The starting design is a nanobody that sits across a helix and a neighboring strand of its target, a DUF3194 domain-containing protein from Halobacteria. All structures and binding effects described here come from computation, not experiment.

Target sequence: MPTDDEVVATASEAAEGMIFSRYKRSAVRDLDITVGFEDGILDIDIYLNPPDDADPDPEAVVEEAIQAAESAVDELFADE

Starting nanobody: QVQLQESGGGLVQPGGSLRLSCAASGFTISSRFMYWVRQAPEKGLEWVSTISASSGVPYYKDSVKGRFTVSRDNAKNTLYLQMNSLKPEDAAQYYCARGRLSNGSLFYRGQGTQVTVSS

Modelled complex:
Amino acid sequence: MPTDDEVVATASEAAEGMIFSRYKRSAVRDLDITVGFEDGILDIDIYLNPPDDADPDPEAVVEEAIQAAESAVDELFADE
Amino acid sequence: QVQLQESGGGLVQPGGSLRLSCAASGFTISSRFMYWVRQAPEKGLEWVSTISASSGVPYYKDSVKGRFTVSRDNAKNTLYLQMNSLKPEDAAQYYCARGRLSNGSLFYRGQGTQVTVSS
Repeated sequence: MPTDDEVVATASEAAEGMIFSRYKRSAVRDLDITVGFEDGILDIDIYLNPPDDADPDPEAVVEEAIQAAESAVDELFADE
Repeated sequence: QVQLQESGGGLVQPGGSLRLSCAASGFTISSRFMYWVRQAPEKGLEWVSTISASSGVPYYKDSVKGRFTVSRDNAKNTLYLQMNSLKPEDAAQYYCARGRLSNGSLFYRGQGTQVTVSS
């Protein structure tokens, strides 16, 4: 059984990885990823301060990052 | 625009069964963790069940484990909750939900569907 800490770390790493697959690290002004796993709910909250006139669209990138985090946690649970 | 619409609730006797449906639009349900939550008159929102993303791994609150089954039909973009062996304590407004938005604590959820269990 994965621990809450393993779930949080897995989700955070996947979300961060997706974001920096779309933007250079030096171009991102601020990134804050908060993950919780309580009462059977995976809660992913991302604050992204992207480069000016960002391409790709920051809202789409955040959505991709959430999906990447959920997929990584999905794989973690499937290995049990 | 993300929308969720629950249906299938009703009145059943204790020990009865119901199947709830949740029609989703604006996103693909298999790409996200999906939840069933419920609210009874004297309680806040209570988590009931989770189904994970592409792998479809189900999780249940202990009190419903073995009685409820979460599933989905990806072709119809619809989530289901099969509820068997219903008890009076299962009576509630049931909602399907998708997780929180960044910077907020909102679930995307519908208006819910009422389940009433009476002898």

Numbering is sequential along each chain, and residues belong to the nanobody unless marked as the target's. In CDR1, R32 forms a salt bridge with target E70, F33 lies against target L42, E70, V73 and D74, and Y35 reaches the strand. Framework W47 covers target D39 through I41. In CDR2, S52, S54 and S55 hydrogen-bond to target D74, while R100 in CDR3 pairs with target D43.

The first candidate, V57F in CDR2, is predicted to be neutral. Neither valine nor the larger phenylalanine keeps a steady contact with the target, and the starting design remains the current lead.

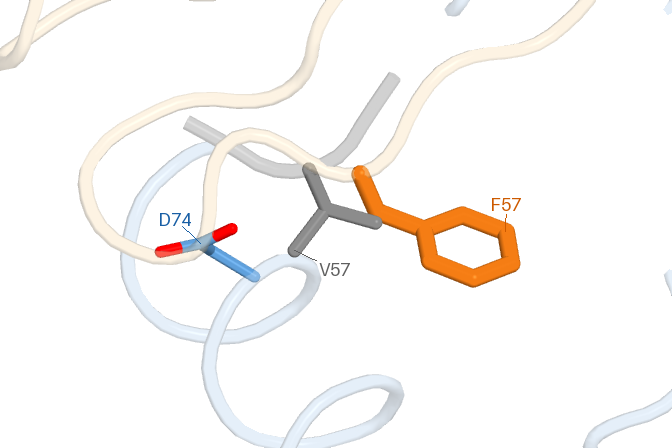
V57F near target D74, with the old side chain gray, the new one orange and the target blue. In every panel, a dashed line is a polar contact in that particular model; some don't hold up in repeat predictions, and the text doesn't count them.

Combining Y35S with A53H gives a far poorer predicted binder. Y35 had rested on target I41 and hydrogen-bonded to the backbone of target L42, while A53 sat against target D74. Losing the ring or crowding the helix could each be costly, but the candidate cannot be placed reliably enough to tell.

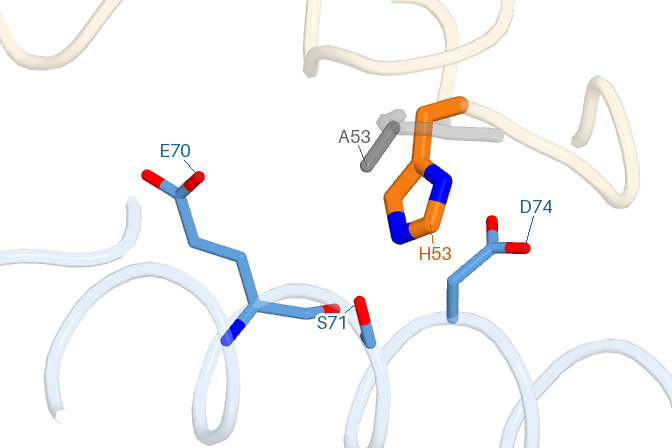
A53H with target E70, S71 and D74.

With R32L and S52E, the modelled interaction gets much weaker. No dependable pose emerges, so the explanation rests on chemistry: leucine cannot keep the salt bridge to target E70, and glutamate would bring negative charge to where serine bonded to target D74.

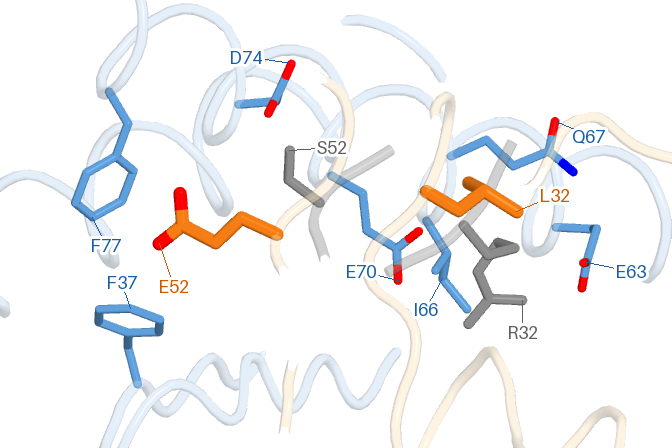
S52E and R32L with target residues including E70, D74 and F77.

S31E in CDR1 and N103Y in CDR3 are together predicted to be neutral. Position 31 only grazes target E70 in either form. Position 103 trades a slight touch on target D45 for packing against target Y47, without evident profit, and neither substitution is kept.

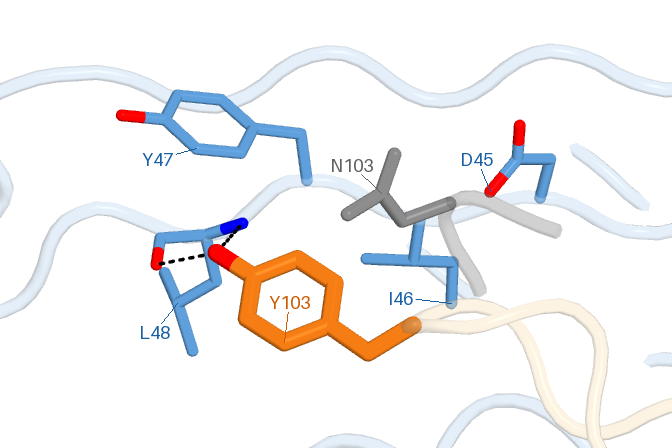
N103Y with target D45, I46, Y47 and L48.

L101P in CDR3 is computed to be favorable. Leucine had no lasting contact, whereas proline brushes target V62, E63 and I66, and R98 gains a salt bridge to target E63. Proline restricts the backbone and may thereby settle the loop against the helix. This candidate becomes the current lead.

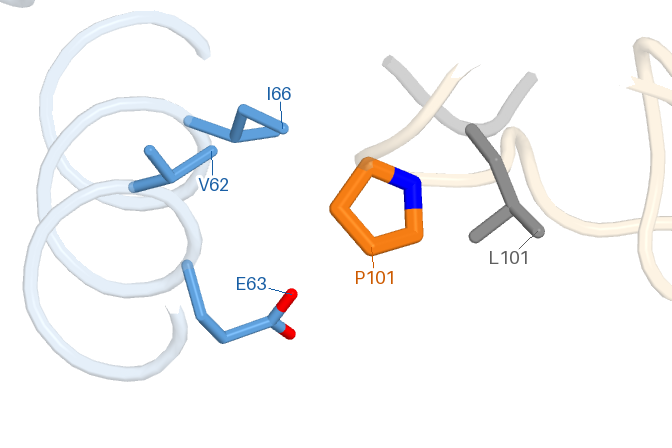
L101P with target V62, E63 and I66.

A53P leaves the modelled interaction about as strong as before and is not adopted. Proline adds packing on target E70 but, lacking an amide hydrogen, gives up the backbone hydrogen bond that A53 makes to target D74 in the current lead. The R98 salt bridge also disappears, so gains and losses may cancel.

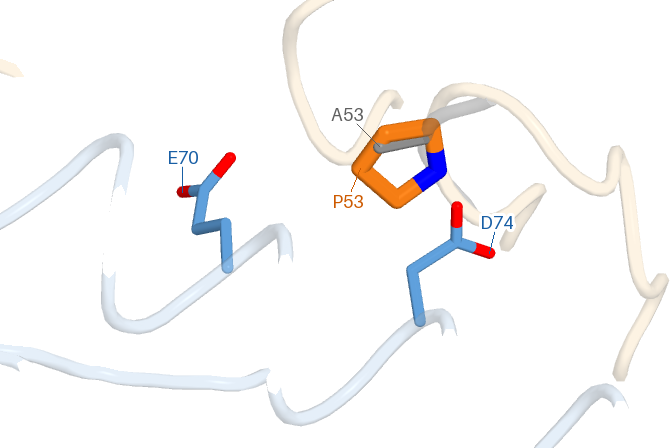
A53P with target E70 and D74.

Pairing Y59F in CDR2 with N103Y yields a better predicted binder. F59 lies against target M1 and F77, as tyrosine did, Y103 makes only glancing contacts, and V57 now reaches target F77. Closer nonpolar packing may help, although this comparison cannot divide the credit. Both substitutions are carried forward.

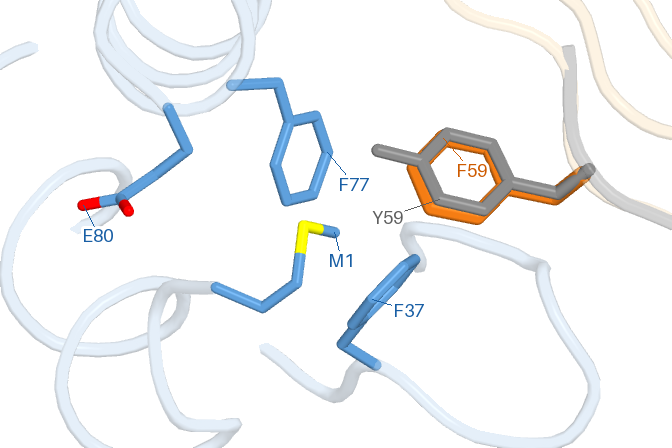
Y59F with target M1, F37, F77 and E80.

Y35I is predicted to be strongly deleterious. Isoleucine scarcely reaches target I41 and has no hydroxyl to bond with the backbone of target L42. New contacts in CDR2 do not compensate, which suggests that tyrosine's length and polar tip anchor the nanobody to the strand.

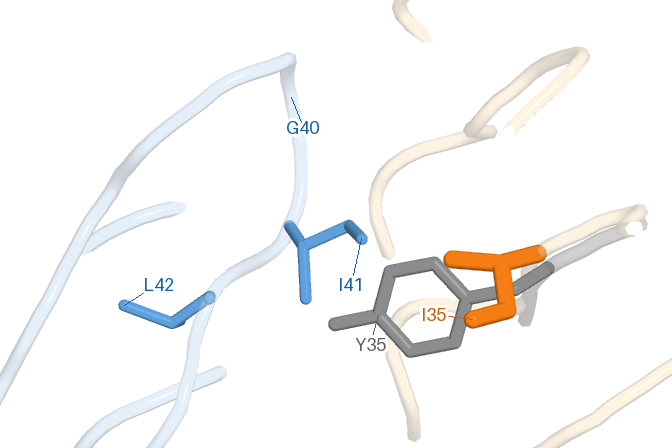
Y35I with target G40, I41 and L42.

The candidate carrying F59Y and P101R is a poorer predicted binder. R101 gains a salt bridge to target E59, but position 59 loses target M1, and S105 loses a hydrogen bond to target D43. An added charge pair is thus no guarantee of improvement, even on an acidic target.

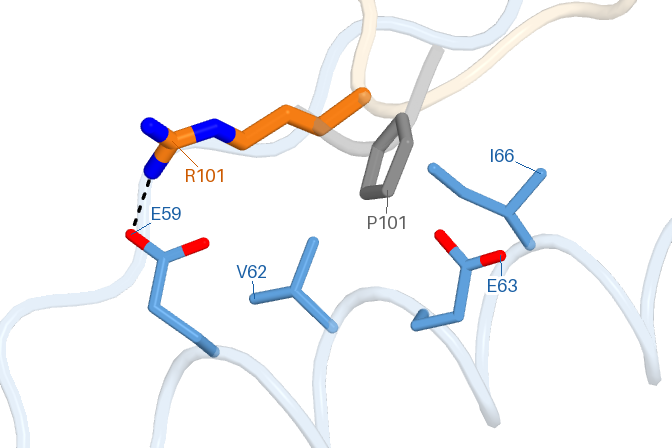
P101R with target E59, V62, E63 and I66.

S102W in CDR3 is computed to make little difference. Serine only skims target D45, I46 and V62 in the current lead, and tryptophan finds no stable partner. Its large ring apparently goes unused, and serine stays.

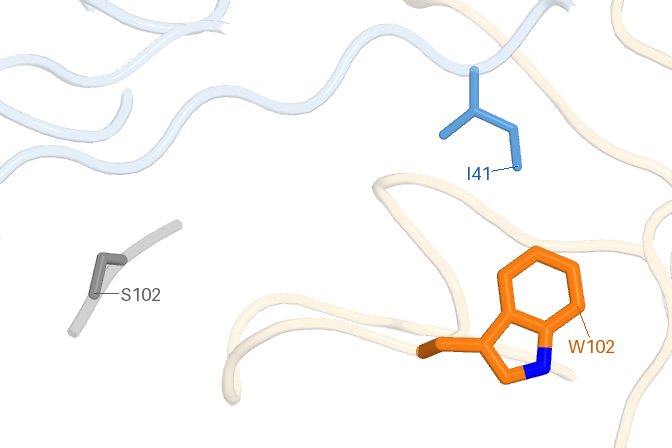
S102W near target I41, with the old binder laid onto the new pose.

When S52T and V57F are made together, the modelled interaction gets stronger. T52 preserves the hydrogen bond to target D74, and F57 spreads over target M1, F77 and E80, where valine met only target F77. V57F was neutral in the starting design, so the ring may depend on its new neighbors, or threonine may supply the gain. Both join the current lead.

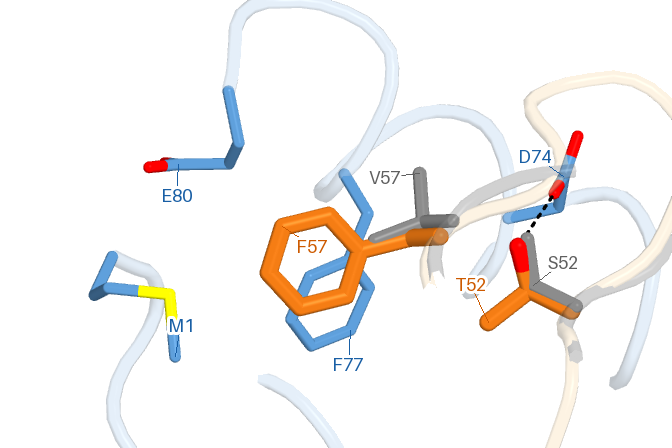
V57F and S52T with target M1, D74, F77 and E80.

R100P is predicted to be beneficial and is retained. By this stage the arginine has lost its original salt bridge and merely brushes target I66. Proline packs against target I41 and D43, S102 gains a hydrogen bond to target D43, and Y103 engages target I66 and E70. The adjacent prolines probably shape CDR3 so that its other residues fit better.

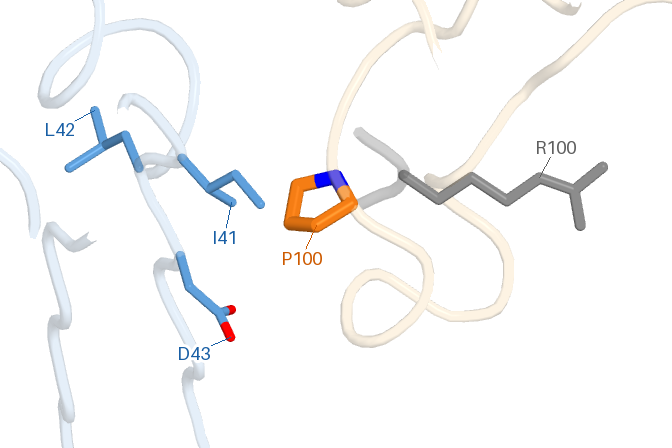
R100P with target I41, L42 and D43, the old binder laid onto the new pose.

F33S together with S105K is computed to be unfavorable. S33 keeps the backbone hydrogen bond to target E70 but loses the ring's packing on target L42, V73 and D74. In CDR3, K105 turns a hydrogen bond with target E59 into a salt bridge. The lost nonpolar contact is the likelier cause, though it is not tested alone.

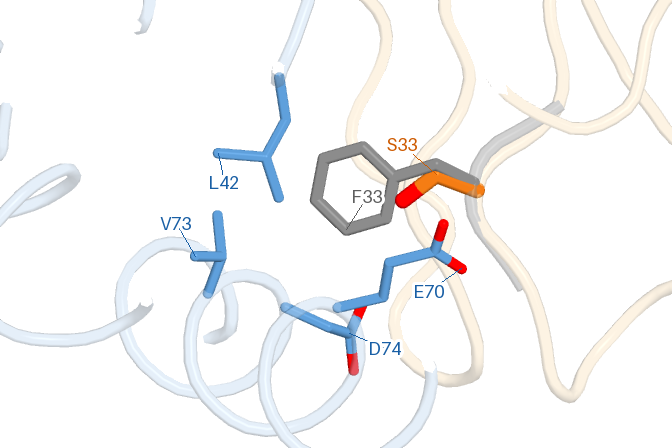
F33S with target L42, E70, V73 and D74.

A53P with F59E makes a much poorer predicted binder. Proline again removes a backbone bond to target D74. F59 had been seated against target F37, G40 and F77, and glutamate hardly engages this patch. Since A53P was neutral earlier, suspicion falls mainly on replacing a ring with a charge beside nonpolar residues.

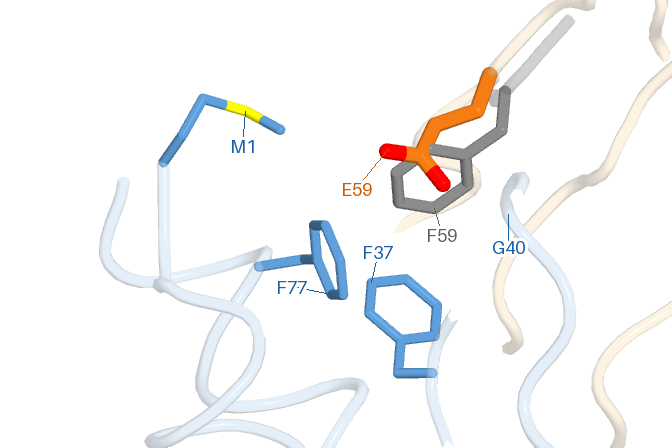
F59E with target M1, F37, G40 and F77.

F59Y on its own is predicted to be strongly deleterious. Tyrosine still meets target F37, G40 and F77, but S55 loses target A78 and F57 loses target E80. These small shifts do not fully explain so large an effect. The hydroxyl may be hard to accommodate without a hydrogen-bond partner, consistent with the earlier gain when Y59F was included.

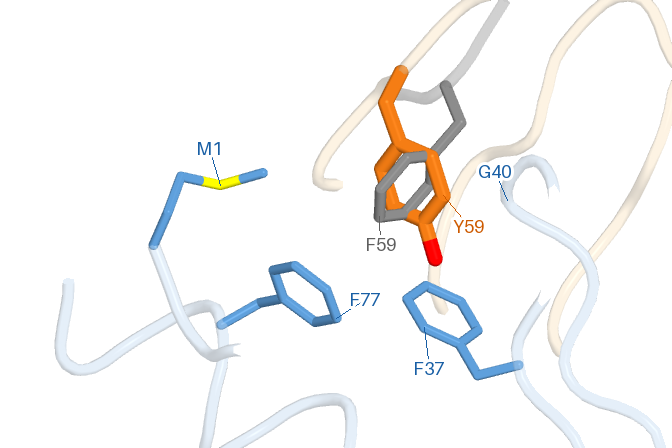
F59Y with target M1, F37, G40 and F77.

Introducing R32H and T50Q weakens the modelled interaction greatly. Histidine loses the salt bridge to target E70, and R98 loses its own to target E63. In CDR2, Q50 bonds to the backbone of target L42 instead of target G40, while the nanobody's D62 comes close to the like-charged target D39. Poorer electrostatics is a plausible cause, and either substitution could contribute.

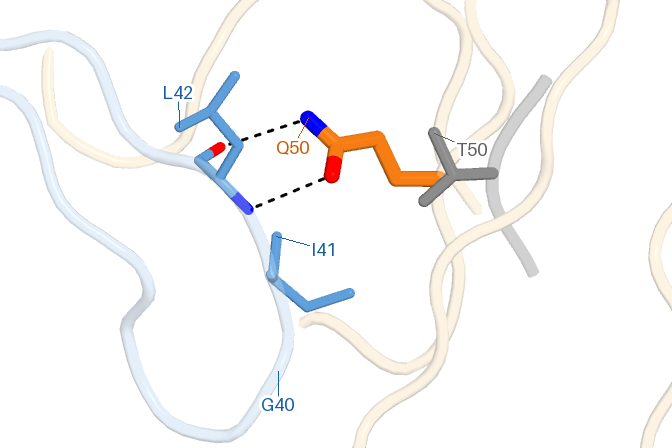
T50Q with target G40, I41 and L42.

The combination of A53K and F59V is computed to be unfavorable. Lysine keeps the backbone bond to target D74 and adds a hydrogen bond to target S71, but valine makes only faint contact with target M1 and F77. Losing the aromatic ring probably outweighs whatever lysine offers.

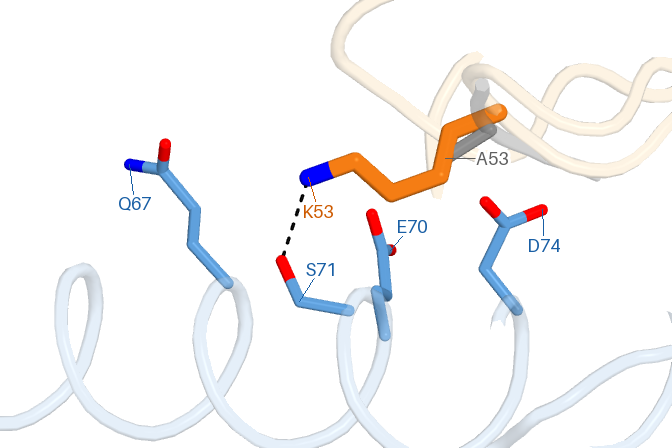
A53K with target Q67, E70, S71 and D74.

R98N and S102G, both in CDR3, are jointly predicted to be deleterious. Asparagine gives up the salt bridge to target E63, and glycine the hydrogen bond to target D43. S105 and L106 also lose contacts with target E59 and V62, respectively, suggesting a looser loop. The current lead is unchanged.

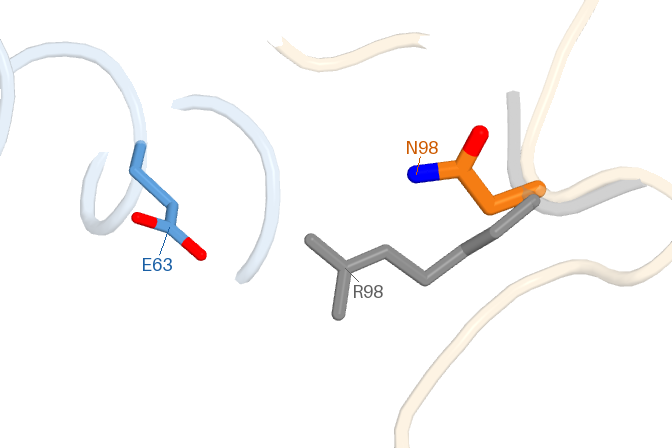
R98N with target E63.

The best design overall is the R100P candidate, which carries S52T, V57F, Y59F, R100P, L101P and N103Y. It is a far better predicted binder than the starting nanobody, and its interface is modelled with confidence.

Final sequence: QVQLQESGGGLVQPGGSLRLSCAASGFTISSRFMYWVRQAPEKGLEWVSTITASSGFPFYKDSVKGRFTVSRDNAKNTLYLQMNSLKPEDAAQYYCARGPPSYGSLFYRGQGTQVTVSS

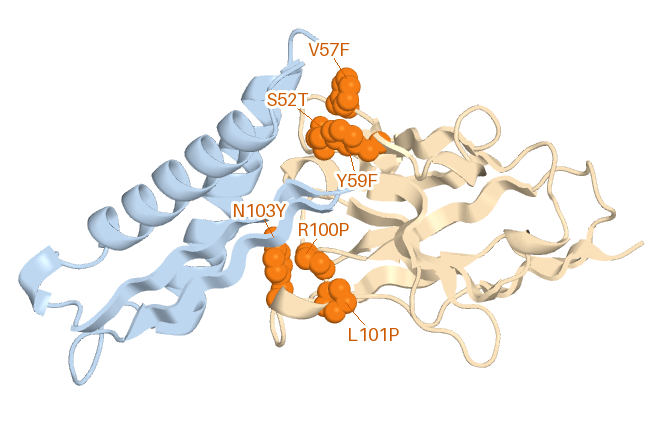
The final complex, with the target pale blue, the binder pale orange and side chains that differ from the start as orange spheres.

Against this target, the predictions favor aromatic packing surrounded by well-placed polar groups. Position 35 calls for tyrosine, which reaches target I41 and the backbone of target L42, with W47 and T50 holding the adjoining target loop. Phenylalanine suits position 33, between strand and helix, and positions 57 and 59 around target F77. The evidence is firmest at 59, where even an added hydroxyl is costly.

Along the acidic helix, the predictions favor small hydrogen-bond donors at positions 52 to 55 around target D74, and arginines at 32 and 98 facing target E70 and E63. In CDR3 they favor prolines at 100 and 101, which appear to present S102 and Y103 to the target. The changes to avoid are shrinking the aromatic anchors, giving up those two salt bridges, and placing acidic side chains near target D74 or F77. Extra bulk or positive charge elsewhere brings no predicted gain that can be relied on.